User: The target is a DUF3224 domain-containing protein: MDTTETITARFEVTGWDPEPLAGLDGDWVGAIVMRKRYTEGLVGESVAHFVSSGTEEGGRGYLAAERVTGALPDGRNGSFTVHHGALQHPDDPSAFGYIVPGTGTGDFAAFRGEARILHDERGPFFVLSLAG

The starting binder is an antibody Fv: VH: QVQLKQSGPGLVQPSQSLSITCTVSGFSLDDYAVHWVRQSPGKGLEWLGLIIYGGITFYSPAFISRLSISEDNSKSQVFFKMNSLQADDTAIYFCARGDVFNPYINMDYWGQGTSVTVSS VL: DIVMTQSQKFMSTTVGDRVSITCKASQNVYTFVAWYQQKPGQSPKLLIYSASNRITGVPDRFTGSGSGTDFTLTISNMQSEDLADYFCQQGLSTNDRTFGGGTKLEIK

In silico complex, binder last:
Amino acid sequence: MDTTETITARFEVTGWDPEPLAGLDGDWVGAIVMRKRYTEGLVGESVAHFVSSGTEEGGRGYLAAERVTGALPDGRNGSFTVHHGALQHPDDPSAFGYIVPGTGTGDFAAFRGEARILHDERGPFFVLSLAG
Amino acid sequence: QVQLKQSGPGLVQPSQSLSITCTVSGFSLDDYAVHWVRQSPGKGLEWLGLIIYGGITFYSPAFISRLSISEDNSKSQVFFKMNSLQADDTAIYFCARGDVFNPYINMDYWGQGTSVTVSS
Amino acid sequence: DIVMTQSQKFMSTTVGDRVSITCKASQNVYTFVAWYQQKPGQSPKLLIYSASNRITGVPDRFTGSGSGTDFTLTISNMQSEDLADYFCQQGLSTNDRTFGGGTKLEIK
């Protein structure tokens, strides 16, 4: 079977706290800890560690590692890790994301595939495209 | 270049709502946060809340029950609304820019302030 | 709620002096402290973030130091335009940002 399962998981941001970076010289990168609550499609929470860079002249971007813990409506539950990032530049608005294979626990032990953050009028959500 | 310009009423009656608009220029609300702070002789500077890209809001616990911050990115405007004002809410209210990409900078450019008096 | 205490509300000084303004946090705030200058009738102006990093355009005579709970803003070679109120502010968490009560520099 080659059918990809898709999970759409809505979240709210519940924390956005600066984090010190050891060995940092200057201001070319900053770090935050973002906390999320997943309210629909997956019910749970996550902690995401962001590093970000940008200048007033142009190029801006972030990388994040996020640990999601929760349950699906069908009763599956567990944890998994997502790596994701984006460029925030008018001429190059690229983004990427994936579930890190082998980081899943419980019913999510085999989780792998693409992860994307999208927005609509109701706010942000993850789309997880699970690979078989 | 970076500017935050504030508008809103200077005189508010007790138990009514305060609304202030902060219009920003020289930067995008997509890239920066906007904080709200007030200053009074009795309580000094008090942080009230902020809004971050995408409409994410955080409020001081002391004000969360009566404070609402929203934005319209297409107009470069941030809207501050506080309900149920009393005499001790008399203060100068400021909006201020915070850097999203350098999260260690909380409030680098400030609006001119809106002087608000609460009296009957 | 993290309390930021500036124990001196007023400090008398003269042009050319070295002035040190202290700020004490009620708990560990790491280096997440900012310093602001405010002149009469004006909005606060950010001088220092992360305890010791000067914002671009702030003169070298302004130096921030400290970590944990004890923080200091030092003005070397005090100038007349430096007469102002000075506030510290902690930013440890997004919804708990608090300011010190301020220190006003006055001419002796």

Where do they meet?

Model: Binder residues are labelled heavy or light, all others are the target's, and numbering runs sequentially along each chain. Heavy CDR-H2 and the light-chain loops follow the target from Val13 to Pro20, with several side chains around Trp16. Heavy CDR-H3 reaches from there to Gly30, Ser52 and Glu56, while CDR-H1 meets Arg60. All contacts and effects here come from computed structures assessed at the interface, not from measurement.

User: What does heavy Asp30Glu + heavy Ile52Glu + light Phe32Trp + light Leu92Ser do?

Model: Predicted affinity falls sharply, and the variant has no reliable pose. In the parent, heavy Ile52 rests on target Trp16, and light Phe32 covers Pro18 to Pro20. A charge at the first site or a larger ring at the second may fit poorly, but the substitutions cannot be judged separately.

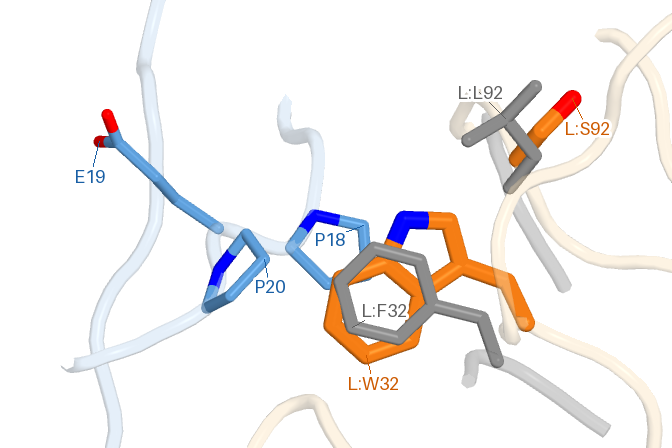
Light Phe32Trp + light Leu92Ser by target Pro18, Glu19 and Pro20, with old side chains gray, new ones orange and target residues blue. Dashes in these pictures mark polar contacts in a single prediction; some don't hold up in repeat predictions, and the text doesn't count them.

User: And heavy Phe58Trp + light Thr94Val?

Model: Again predicted affinity falls steeply, with no dependable pose. Heavy Phe58 lies along target Thr14 to Trp16, where tryptophan may be too bulky. Valine also lacks the hydroxyl with which light Thr94 bonds to the Trp16 backbone.

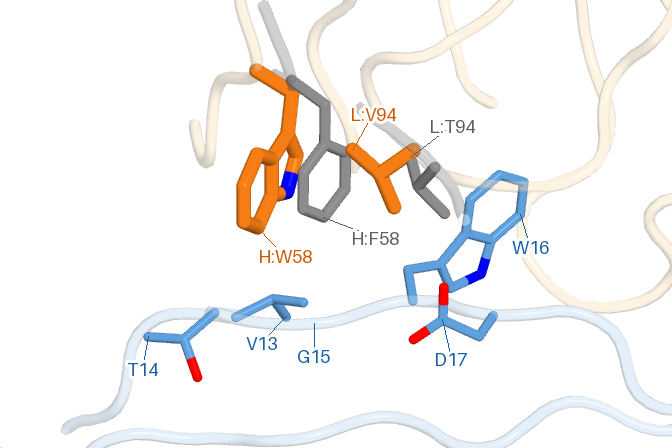
Heavy Phe58Trp + light Thr94Val along target Val13 to Asp17.

User: What about heavy Arg97His + light Thr94Tyr?

Model: The fall in predicted affinity is large. The variant cannot be placed confidently, so the reasons are inferred: histidine probably cannot keep heavy Arg97's salt bridge to target Glu56, and tyrosine may crowd Trp16 and Asp17.

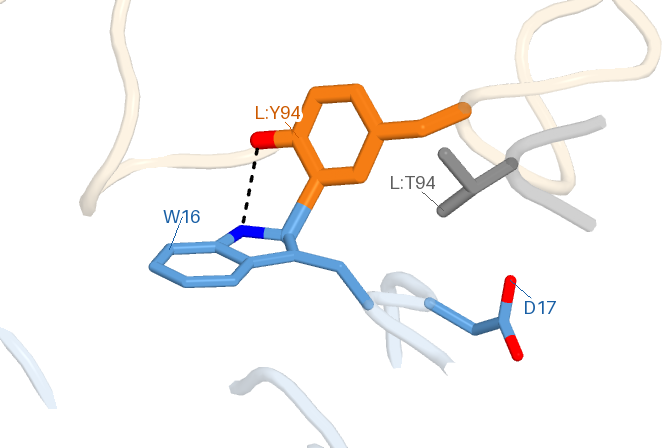
Light Thr94Tyr beside target Trp16 and Asp17.

User: What happens with heavy Tyr104Leu?

Model: Predicted affinity falls. Tyrosine packs against target Pro18 and Gly30 and hydrogen-bonds to the backbone of Glu19 and Ala31. Leucine keeps only Pro18, suggesting that grease alone is insufficient here. Target Glu56 also trades its salt bridge with heavy Arg97 for a hydrogen bond from light Thr56.

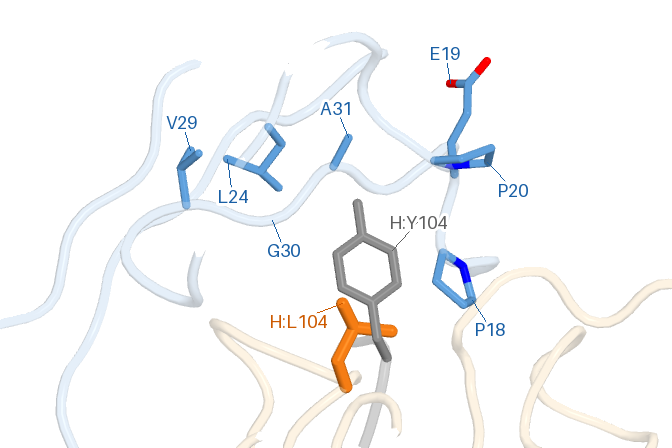
Heavy Tyr104Leu among target Pro18, Glu19, Gly30 and Ala31.

User: How does heavy Asp30Asn + heavy Tyr32Gly fare?

Model: Its predicted affinity falls. Heavy Asp30 only grazes target Gln88, whereas heavy Tyr32 both leans on Arg60 and hydrogen-bonds to it. Neither replacement holds a contact, and losing the tyrosine seems the likelier cost.

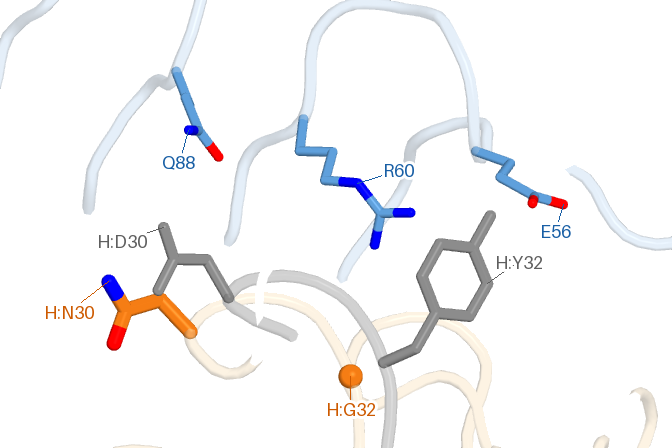
Heavy Asp30Asn + heavy Tyr32Gly near target Glu56, Arg60 and Gln88.

User: And heavy Tyr53Arg + heavy Arg97Thr + light Gly91Glu + light Ser93Thr?

Model: Predicted affinity falls. Heavy Arg53 gains a hydrogen bond to target Gln88, light Thr93 settles against Asp17, and light position 91 still just brushes Pro18. However, the Glu56 salt bridge disappears, as does heavy Tyr32's packing against Arg60, and these losses may outweigh the gains.

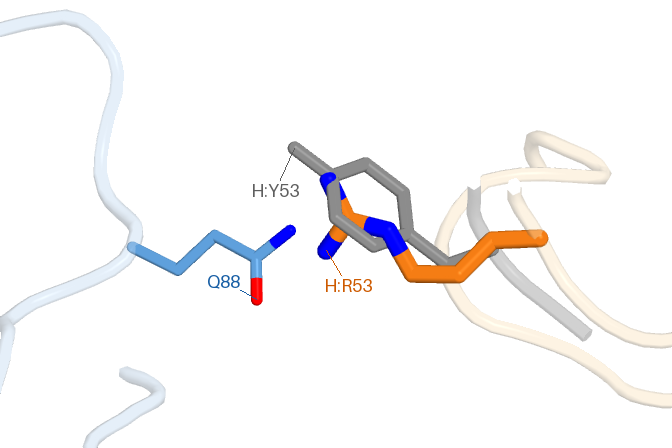
Heavy Tyr53Arg beside target Gln88.

User: What about heavy Tyr104Leu + light Ser93Arg?

Model: This pair also brings a fall in predicted affinity. Leucine again loses the tyrosine's backbone bonds, the Glu56 salt bridge goes, and heavy Pro103 leaves target Gly30. Light Arg93 hardly reaches Asp17, despite their opposite charges.

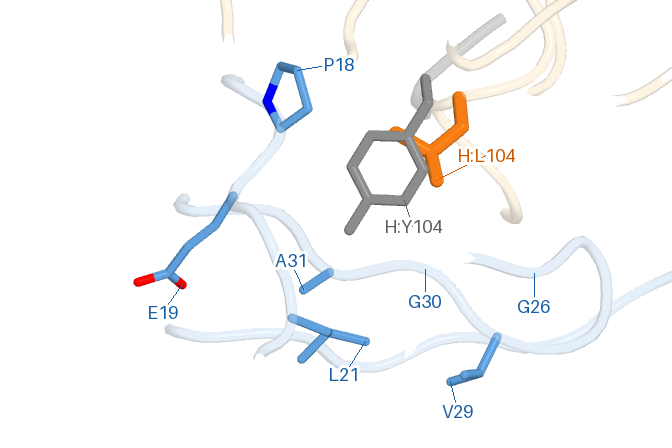
Heavy Tyr104Leu with target Pro18, Glu19, Val29, Gly30 and Ala31.

User: What does heavy Phe101Pro do?

Model: Predicted affinity falls. The backbone hydrogen bond to target Ser52 and the contact with Arg60 survive, but packing against Ser52, Gly61 and Gln88 is lost. Proline is probably too small to cover the surface that the aromatic ring spans.

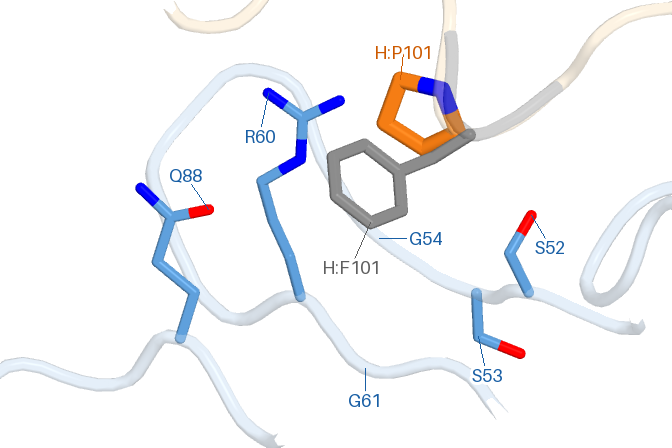
Heavy Phe101Pro near target Ser52, Arg60, Gly61 and Gln88.

User: And heavy Gly98His + light Tyr30Thr?

Model: Predicted affinity rises, and this variant replaces the starting design as the parent. Neither old residue has a steady contact, but heavy His98 now lies against target Trp16, and light Thr30 grazes Pro20. Elsewhere, heavy Tyr53 engages Trp16 and Met34, and heavy Asn102 bonds to the Gly54 backbone, though heavy Tyr32 stops packing against Arg60. Adding a ring beside Trp16 plausibly helps, but neither substitution is tested alone.

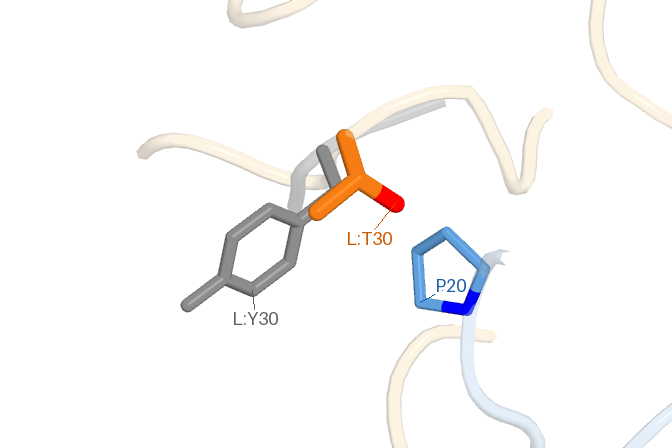
Light Tyr30Thr beside target Pro20.

User: How about heavy Phe101Tyr?

Model: Predicted affinity holds about level, so the parent stays. Tyrosine keeps the contacts with target Ser52, Arg60 and Gly61 and adds Tyr62. Together with the proline result, this suggests that the ring matters and the hydroxyl adds little.

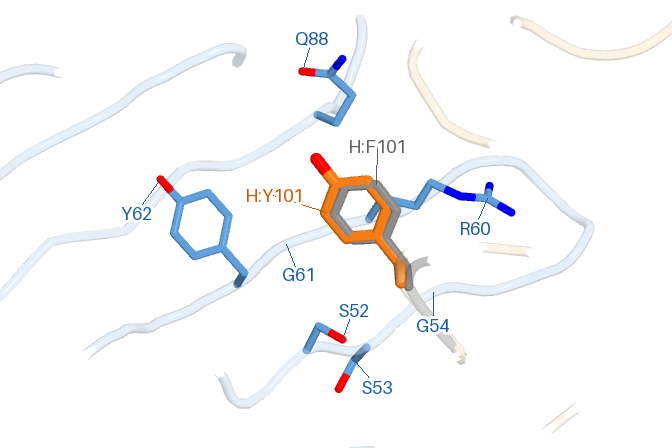
Heavy Phe101Tyr near target Ser52, Arg60, Gly61 and Tyr62.

User: What happens with heavy Asn102Arg?

Model: Predicted affinity rises, making this the new parent. Asparagine's hydrogen bond to the target Gly54 backbone gives way to packing along Gly54 and Thr55. Heavy Tyr104 also gains Leu24 and light Thr94 packs against Trp16, while heavy Tyr53 loses Trp16 and Met34. The longer side chain's reach apparently outweighs having a like charge close to target Arg60.

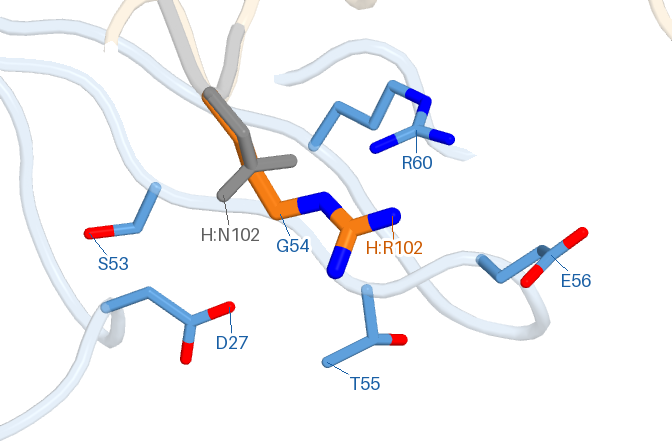
Heavy Asn102Arg among target Asp27, Gly54, Thr55 and Arg60.

User: And heavy Ile52Leu + heavy Arg97Met?

Model: Here predicted affinity falls. Leucine still touches target Trp16, but neutral methionine cannot form the Glu56 salt bridge, the likelier cause. Nearby contacts rearrange too: heavy Arg102 leaves Thr55, and heavy Phe101 loses packing against Ser52 while gaining a backbone bond to Gly54.

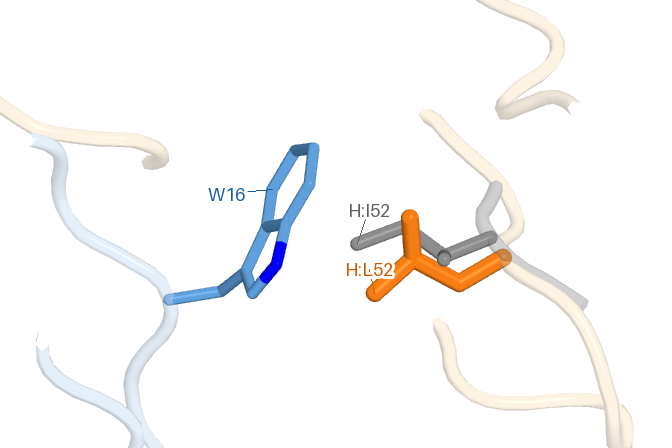
Heavy Ile52Leu beside target Trp16.

User: What about heavy Asp30Ser + light Ser93Leu?

Model: Predicted affinity is essentially unchanged, and neither substitution is kept. Before and after, these positions only skim target Gln88 and Asp17 respectively, which may explain their tolerance.

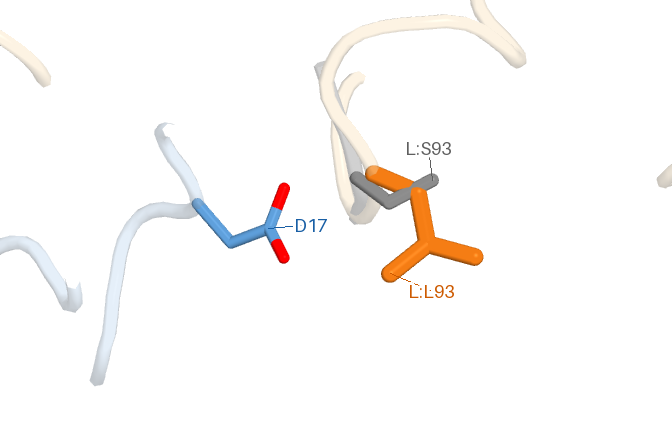
Light Ser93Leu beside target Asp17.

User: What does light Thr94Ser do?

Model: It leaves predicted affinity about the same, and the parent stands. Serine loses the hydrogen bond to the target Trp16 backbone but still packs against that residue and bonds to Asp17. A small hydroxyl side chain seems sufficient.

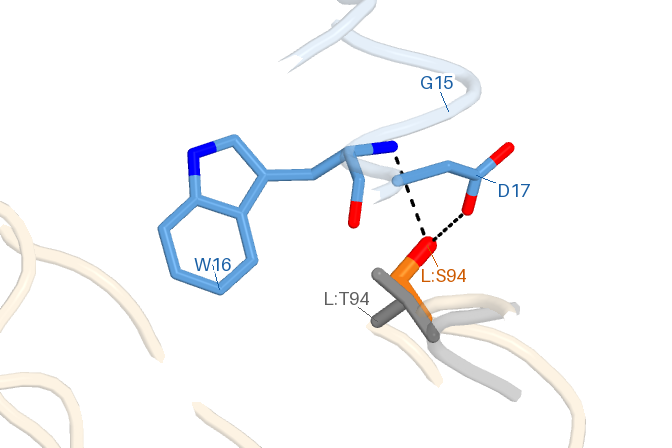
Light Thr94Ser by target Gly15, Trp16 and Asp17.

User: And heavy Asp31Val + heavy Tyr32Arg + heavy Ile56Leu + heavy Tyr104Val?

Model: Predicted affinity falls sharply, and the pose shifts. Heavy Val104 touches target Asp25 in place of the tyrosine's whole network, and Arg60 loses its salt bridges to heavy Asp31 and Asp99. Heavy Leu56 keeps Val13 and heavy Arg32 pairs with Glu56, but that apparently cannot offset disruption at both sites.

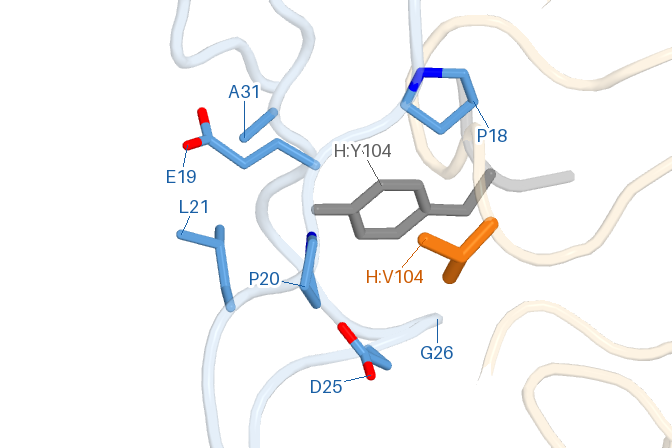
Heavy Tyr104Val near target Pro18, Glu19, Asp25 and Ala31.

User: How does heavy Gly54Asp + heavy Val100Ala + light Leu92Lys + light Thr94Ser fare?

Model: Predicted affinity rises, and all four are carried forward. Heavy Asp54 packs against target His119 and hydrogen-bonds to it, where glycine has no steady contact, and heavy Tyr53 regains Met34. Heavy Ala100 touches Trp16 less than valine does, light Lys92 remains marginal by Asp17 and Pro18, and light Ser94 keeps the Asp17 bonds. Since light Thr94Ser alone changes little, the gain probably involves the others. The His119 contact is a plausible but unisolated cause.

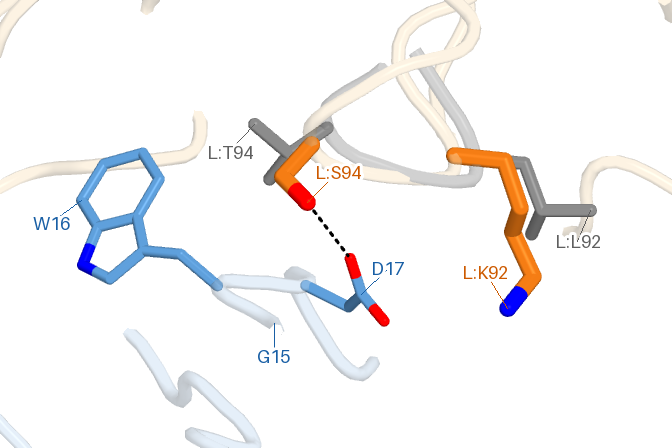
Light Leu92Lys + light Thr94Ser by target Gly15, Trp16 and Asp17.

User: Which design is best overall?

Model: That last variant, whose predicted affinity is far above the start's: VH: QVQLKQSGPGLVQPSQSLSITCTVSGFSLDDYAVHWVRQSPGKGLEWLGLIIYDGITFYSPAFISRLSISEDNSKSQVFFKMNSLQADDTAIYFCARHDAFRPYINMDYWGQGTSVTVSS VL: DIVMTQSQKFMSTTVGDRVSITCKASQNVTTFVAWYQQKPGQSPKLLIYSASNRITGVPDRFTGSGSGTDFTLTISNMQSEDLADYFCQQGKSSNDRTFGGGTKLEIK

It carries heavy Gly54Asp, Gly98His, Val100Ala and Asn102Arg, with light Tyr30Thr, Leu92Lys and Thr94Ser. Its interface is confidently predicted, and in it heavy Arg102 also forms a salt bridge with target Asp27.

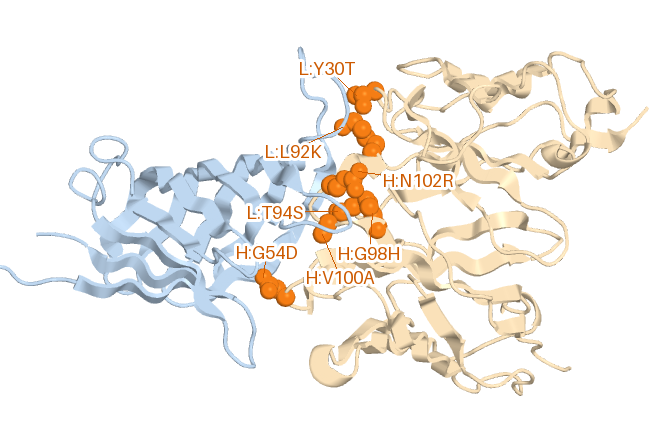
The final complex, with the target pale blue, the binder pale orange and side chains that differ from the start as orange spheres.

User: What does this target want from a binder?

Model: The predictions favor an interface centered on heavy CDR-H3: an aromatic ring at heavy 101 over target Ser52, Arg60 and Gly61, arginine at heavy 102 along Gly54 and Thr55, and tyrosine at heavy 104 to bond with the target backbone. Light 94 suits serine or threonine beside Trp16 and Asp17.

Combined substitutions give less certain support for surrounding target Trp16 with heavy Ile52, Phe58 and His98, and for covering Pro18 to Pro20 with light Phe32. They also point to polar partners: heavy Arg97 for Glu56, heavy Asp31 and Tyr32 for Arg60, and heavy Asp54 for His119.

The predictions disfavor removing the aromatic rings at heavy 101 or 104, and probably also losing the charge at heavy 97, adding one at heavy 52, or enlarging light 94. Edge positions such as heavy 30 and light 93 appear more forgiving.